# Substitutions in a minibinder directed at a CdiI immunity protein

The target is a CdiI immunity protein domain-containing protein from Bacillota.

Target sequence: MNGELNLETFKYFLECYFNVSANYDELDRLINEFNSSENQKYRQQLRFELEQILQLDNWNVVQKFVKSYGMRNMNEEKLKWLILRILNNLK

Starting binder sequence: MPKTRRQRKSEEEREDFMKKMAIFLIENPEVYEQAKKEDPEVKTLRDAAIYTADNHEEIHKLVQ

Predicted complex (target, then binder):
Amino acid sequence: MNGELNLETFKYFLECYFNVSANYDELDRLINEFNSSENQKYRQQLRFELEQILQLDNWNVVQKFVKSYGMRNMNEEKLKWLILRILNNLK
Amino acid sequence: MPKTRRQRKSEEEREDFMKKMAIFLIENPEVYEQAKKEDPEVKTLRDAAIYTADNHEEIHKLVQ
């Protein structure tokens, strides 16, 4: 049965860039660090994964995912902000 | 499989932050109790540390 999103790159971003130790005002800097430190394949994969999240519009699933891997308990408004901020700054 | 330098750095930053947040909540139990009141899914000190860091930027910056 198919049904699970593949969010491996978003997991990696949450674990290694925007983890719980980062303030929200550091997000732009961390996205730029991801842009400069990771290859085009990872940047393209992250973009695709985040676009899939927006299209599916299932914020309960995303909240649990971000809690598990980003250690953040973000509401739907913050999750939308996070995803759109990443998408707007990804190169 | 050995972890990359970035993975190790991120683990250390996360662990250090979580220790500092746990200490803060132990020293400020009213913050812990407020987190549990605001979000029924906050059940442990770890849950409260995550909740507080995400919902109280001033505390998040304080424990850095």

All structures here are computed models of binder and target, and all binding outcomes are predictions drawn from them, not measurements.

## Arginine 46 to isoleucine and lysine 61 to tyrosine

In the starting binder, Arg46 grazes target Met71, while Lys61 rests against target Asn23 and forms a salt bridge with Asp25. Changing them to isoleucine and tyrosine, respectively, is predicted to be harmful, so the starting design remains the current lead. The variant cannot be placed reliably on the target. Losing the salt bridge may contribute, but the two effects cannot be separated.

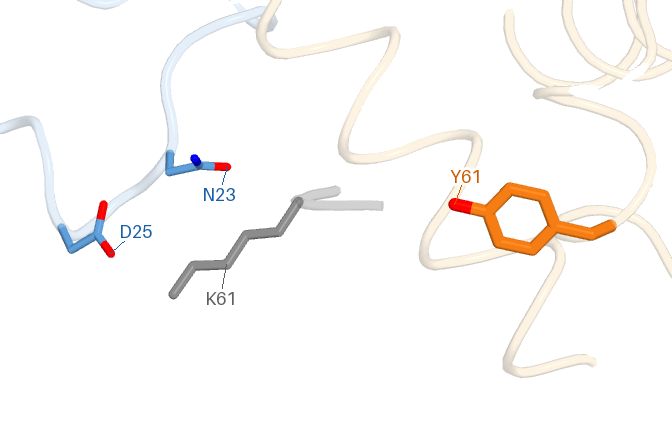
Lysine 61 to tyrosine, overlaid on the earlier pose, with the old side chain gray, the new one orange, and target Asn23 and Asp25 blue. Only one of the repeated predictions is pictured each time, with dashes for its possible hydrogen bonds; some don't hold up in repeat predictions, and the text doesn't count them.

## Methionine 1 to glycine and histidine 60 to glutamine

Binder Met1 has no lasting target contact, whereas His60 hydrogen-bonds to target Asn23 and the Val20 backbone. With glycine and glutamine in their places, the variant is predicted to bind more tightly and becomes the current lead. Gly1 stays off the interface. Gln60 bonds to the target backbone at Val20, Ser21 and Ala22 and only rests against Asn23. These bonds may help, although neither substitution can be credited alone.

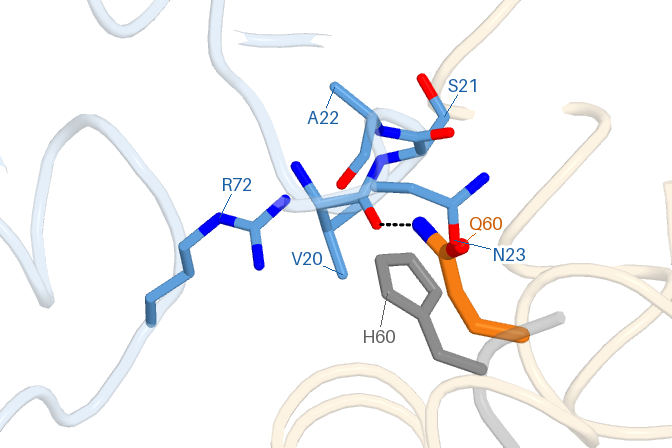
Histidine 60 to glutamine beside target Val20, Ser21, Ala22 and Asn23.

## Serine 10 to asparagine

Ser10, in the binder's first helix, lies against target Cys16 and hydrogen-bonds to the Glu15 backbone. Asparagine here is predicted to be harmful and is not kept. It still touches Cys16 but loses the bond, perhaps because its longer side chain misplaces the polar group.

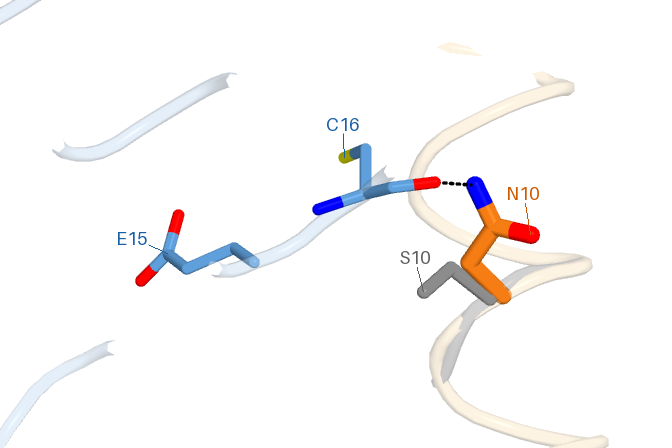
Serine 10 to asparagine with target Glu15 and Cys16.

## Phenylalanine 17 to histidine

Further along that helix, binder Phe17 covers target Val20 and Ser21. The histidine variant is predicted to bind much more weakly, and phenylalanine stays. No dependable bound arrangement emerges; a smaller, more polar ring is probably a poor partner for the hydrophobic valine.

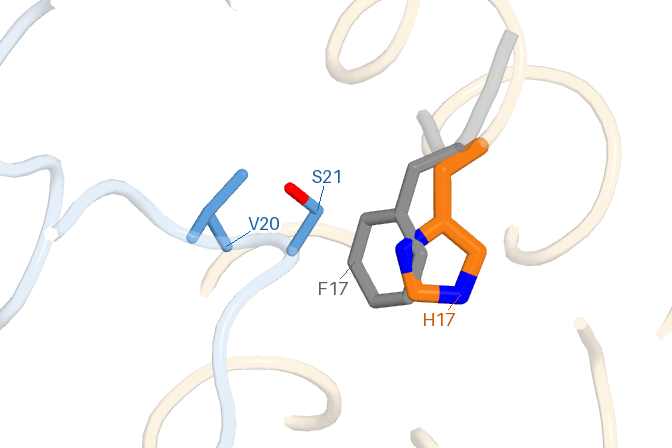
Phenylalanine 17 to histidine, overlaid on the earlier pose, with target Val20 and Ser21.

## Lysine 9 to valine

Binder Lys9 makes no persistent contact with the target. Substituting valine is predicted to be harmless but brings no clear gain, leaving the current lead unchanged. Val9 also stays clear of the target, which may explain the tolerance, although hydrogen bonds from binder Arg6 and Ser10 rearrange.

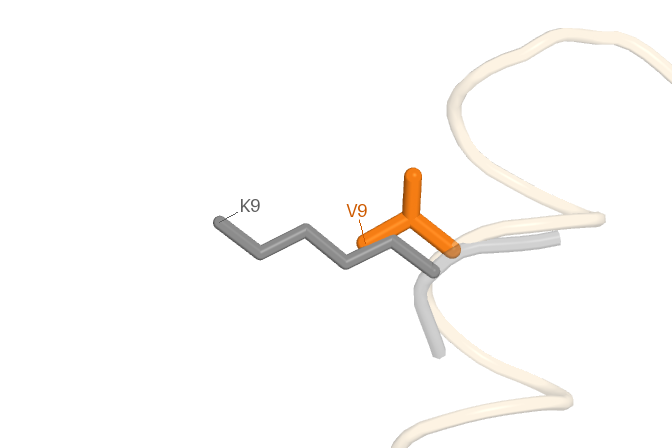
Lysine 9 to valine, with no target residue near enough to draw.

## Serine 10 to arginine and arginine 14 to lysine

Binder Ser10 and Arg14 both hydrogen-bond to the backbone of target Glu15, and they touch Cys16 and Met71, respectively. Replacing them with arginine and lysine is predicted to be very harmful, and both substitutions are dropped. The variant's position on the target is uncertain. Arginine may crowd the space that serine occupies, but a cost from lysine cannot be excluded.

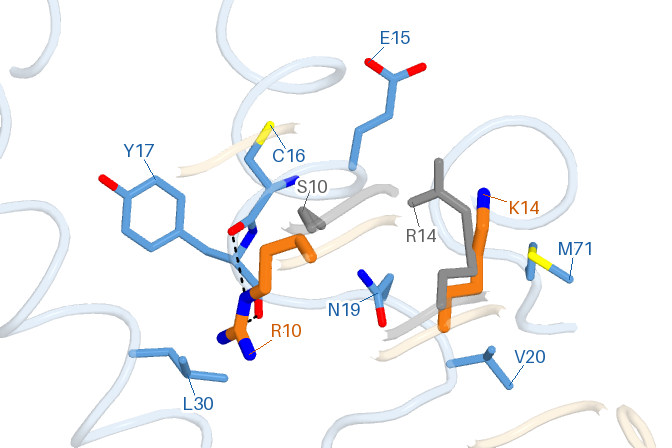
Serine 10 to arginine and arginine 14 to lysine near target Glu15, Cys16, Asn19 and Met71.

## Aspartate 54 to serine

Asp54, in the binder's third helix, contacts target Arg72 and hydrogen-bonds to the Asn73 backbone. The serine variant is predicted to bind more tightly and takes over as the current lead. Ser54 keeps those interactions, settles against Asn73 and bonds through its own backbone to target Tyr24. Elsewhere, binder Ser10 and Asp39 gain hydrogen bonds to target Asn19 and Asn73, respectively, and binder Ile50 meets Arg72. A small, neutral side chain apparently lets the surfaces fit more closely.

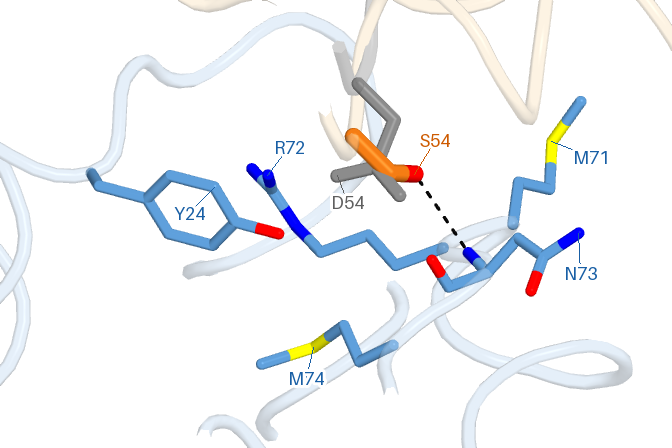
Aspartate 54 to serine among target Tyr24, Arg72 and Asn73.

## Arginine 6 to tryptophan

Binder Arg6 lies along target Cys16 and Tyr17, hydrogen-bonds to that tyrosine and forms a salt bridge with target Glu33. Tryptophan is predicted to be harmful, so arginine is retained. The new ring only brushes Cys16, and binder Ser10 loses its bond to target Asn19. Aromatic bulk seems unable to replace arginine's flexible reach and positive charge.

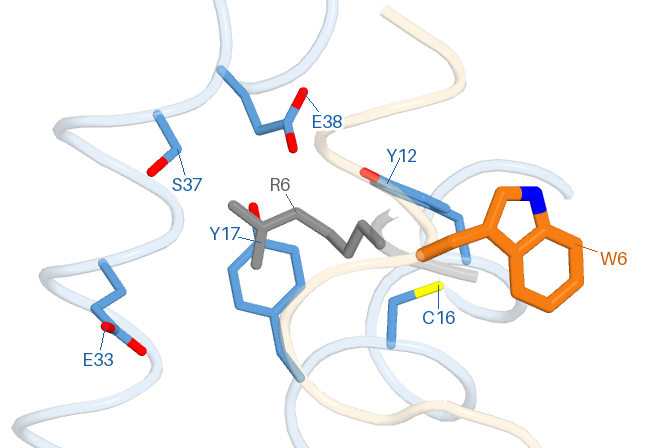
Arginine 6 to tryptophan with target Cys16, Tyr17 and Glu33.

## Glutamine 60 to histidine

In the current lead's fourth helix, Gln60 bonds to the backbone of target Val20 and Ser21 and touches Asn23. Restoring histidine is predicted to be helpful, and the substitution is carried forward. His60 bonds to Asn23 and the backbone of Val20 and Ala22, while lying against Ser21, Ala22 and Asn23. Its ring likely combines polar bonding with broader packing. This cautions against crediting glutamine for the earlier paired gain, although the background has since changed.

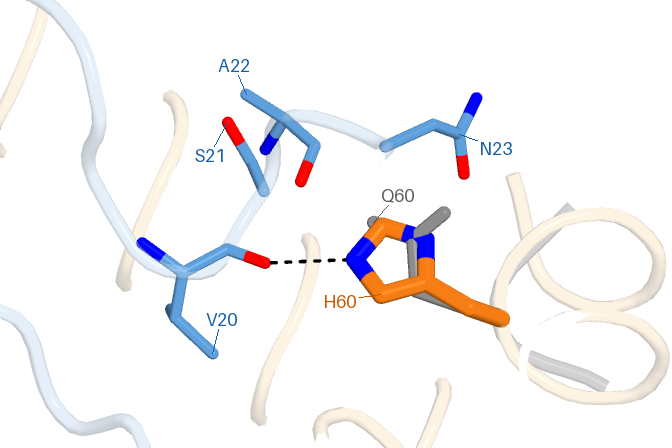
Glutamine 60 to histidine beside target Val20, Ser21, Ala22 and Asn23.

## Glutamine 7 to lysine and serine 54 to aspartate

Binder Gln7 touches target Cys16, while Ser54 engages target Tyr24, Arg72 and Asn73. A variant with lysine and aspartate at these positions is predicted to bind far more weakly and is set aside. Lys7 still touches Cys16, but Asp54 loses the Tyr24 bond and the packing against Asn73, and binder Asp39 and Asn55 no longer bond to Asn73. The earlier single substitution makes aspartate a likely contributor; lysine's share is unknown.

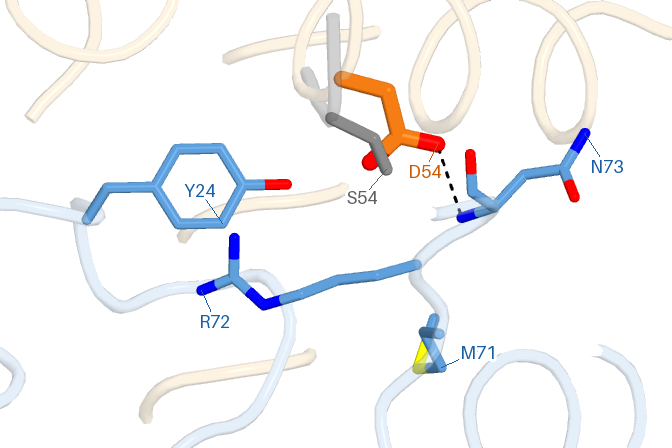
Serine 54 to aspartate among target Tyr24, Arg72 and Asn73.

## Serine 10 to asparagine in a new background

Binder Ser10 now bonds to target Asn19 as well as the Glu15 backbone, and still touches Cys16. Asparagine is again predicted to be harmful, and serine stays. Asn10 keeps the Asn19 bond and contacts Glu15 and Cys16, but its backbone bond moves to Cys16. Serine's compact geometry may matter more than simply having bonding partners.

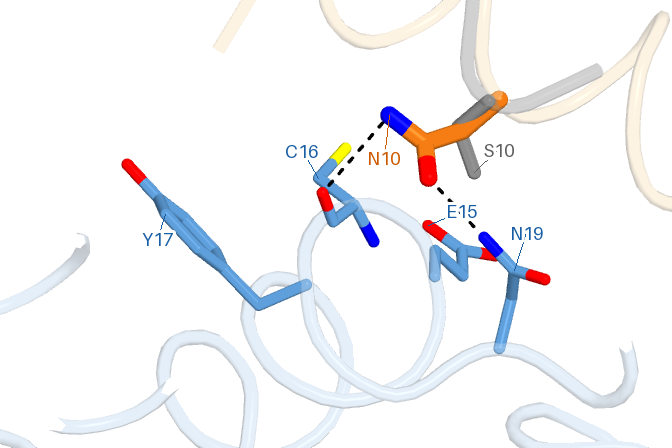
Serine 10 to asparagine with target Glu15, Cys16 and Asn19.

## Alanine 53 to leucine

Ala53, in the binder's third helix, makes only glancing contact with target Val20. With leucine there, the binder is predicted to bind much more weakly, and the current lead stands. Leu53 gains no appreciable contact, while binder Arg14 leaves target Met71 and binder Asp39 loses its bond to target Asn73. The added bulk may alter how the helices sit.

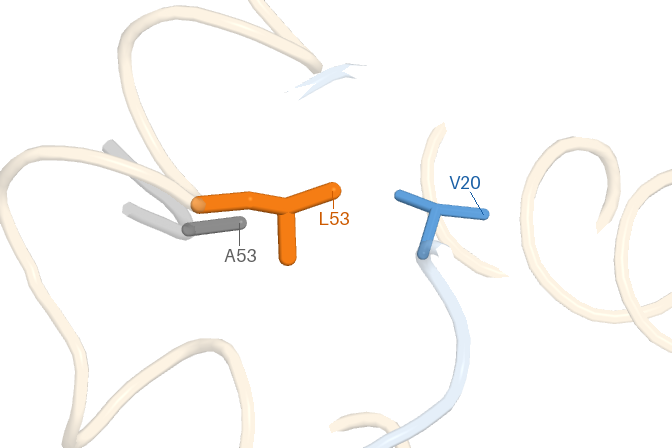
Alanine 53 to leucine near target Val20.

## Serine 10 to tyrosine

Tyrosine next replaces binder Ser10, the partner of target Glu15, Cys16 and Asn19. This substitution is predicted to be very harmful and is discarded. Tyr10 touches Cys16 but makes none of serine's hydrogen bonds, presumably because the ring carries its hydroxyl too far out.

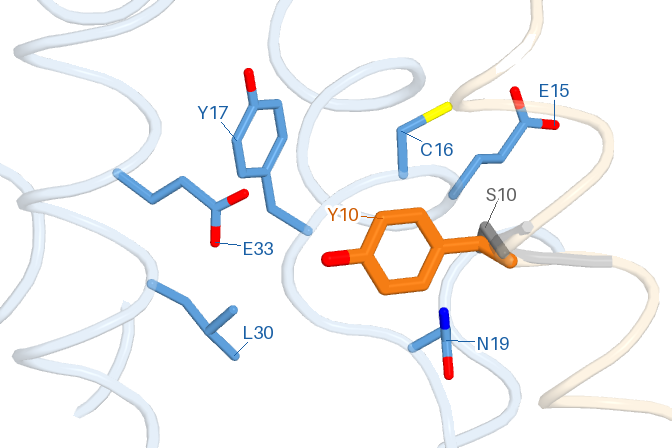
Serine 10 to tyrosine with target Glu15, Cys16 and Asn19.

## Phenylalanine 17 to tyrosine

Tyrosine adds a hydroxyl to binder Phe17, which sits against target Val20 and Ser21. The variant is predicted to bind more weakly and is not adopted. The ring keeps the same partners, so its contacts do not explain the loss. Together with the histidine result, this suggests that the site disfavors added polarity.

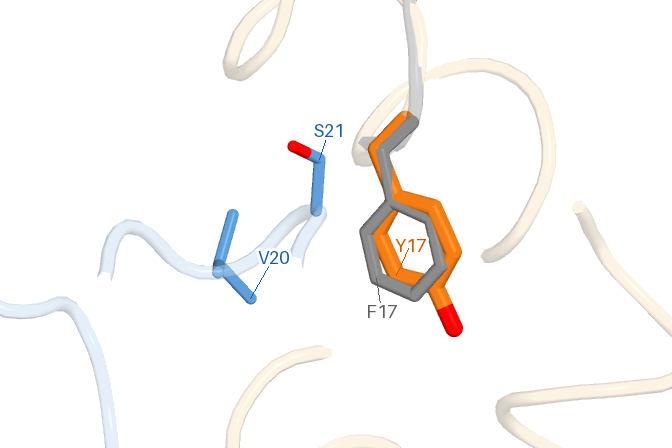
Phenylalanine 17 to tyrosine beside target Val20 and Ser21.

## Arginine 14 to alanine

Arg14 of the current lead rests against target Val20 and Met71. Trimming it to alanine is predicted to be helpful, and this variant becomes the current lead. Ala14 touches target Asn19 instead. That contact hardly explains the gain; alanine may favor the helix or avoid the cost of confining a long, charged side chain beside hydrophobic residues.

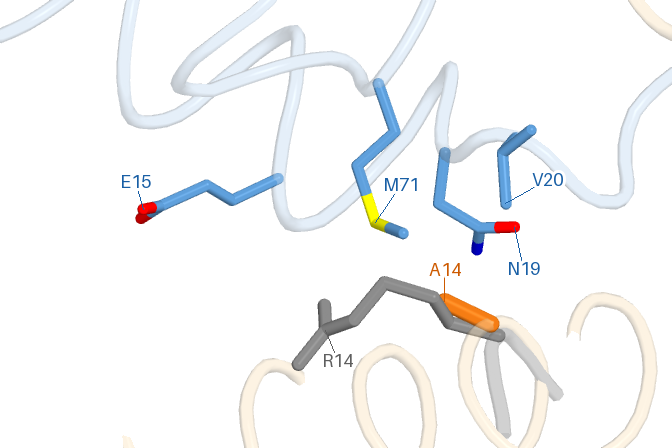
Arginine 14 to alanine among target Asn19, Val20 and Met71.

## Alanine 53 to valine

Valine replaces binder Ala53, which just reaches target Val20. The resulting variant is predicted to bind far more weakly, so alanine remains. Val53 contacts target Val20 and Arg72, but binder Ser54 parts from Arg72, and binder Asp39 and Asn55 lose their bonds to target Asn73. As with leucine, extra volume appears to disturb the surrounding fit.

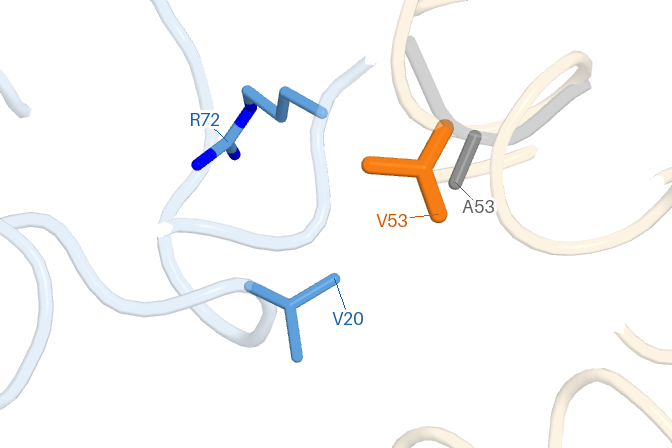
Alanine 53 to valine near target Val20 and Arg72.

## The resulting design and the target's preferences

The best design overall is: GPKTRRQRKSEEEAEDFMKKMAIFLIENPEVYEQAKKEDPEVKTLRDAAIYTASNHEEIHKLVQ

It carries methionine 1 to glycine, arginine 14 to alanine and aspartate 54 to serine, and is predicted to bind much more tightly than the starting binder, with a confidently modeled interface.

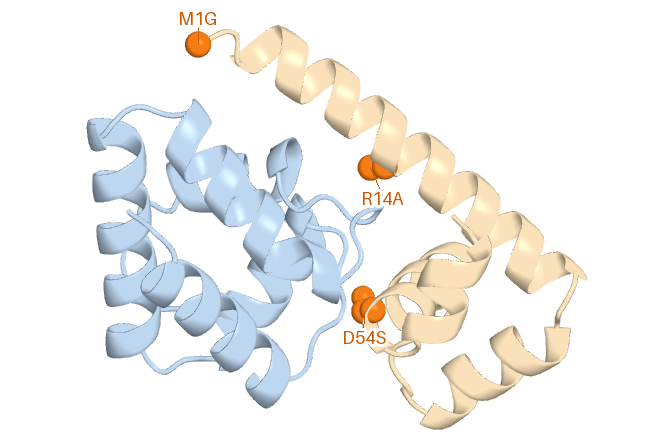
The final complex, with the target pale blue, the binder pale orange and side chains that differ from the start as orange spheres.

Along the binder's first helix, the predictions favor a long, positive arginine at position 6 for target Tyr17 and Glu33, a compact serine at 10 for target Glu15 and Asn19, and a nonpolar phenylalanine at 17 over target Val20. Alanine is preferred to arginine at 14. In the third helix, they favor small residues, Ala53 and Ser54, which appear to let the binder settle against target Tyr24, Arg72 and Asn73. In the fourth, His60 suits the target loop from Val20 to Asn23, and Lys61 pairs with target Asp25, although its contribution is never isolated.

The predictions argue against larger residues at binder positions 10 and 53, polar rings at 17, tryptophan at 6 and aspartate at 54. Overall, they favor a few well-matched anchoring side chains, with small residues between them that leave room for close approach.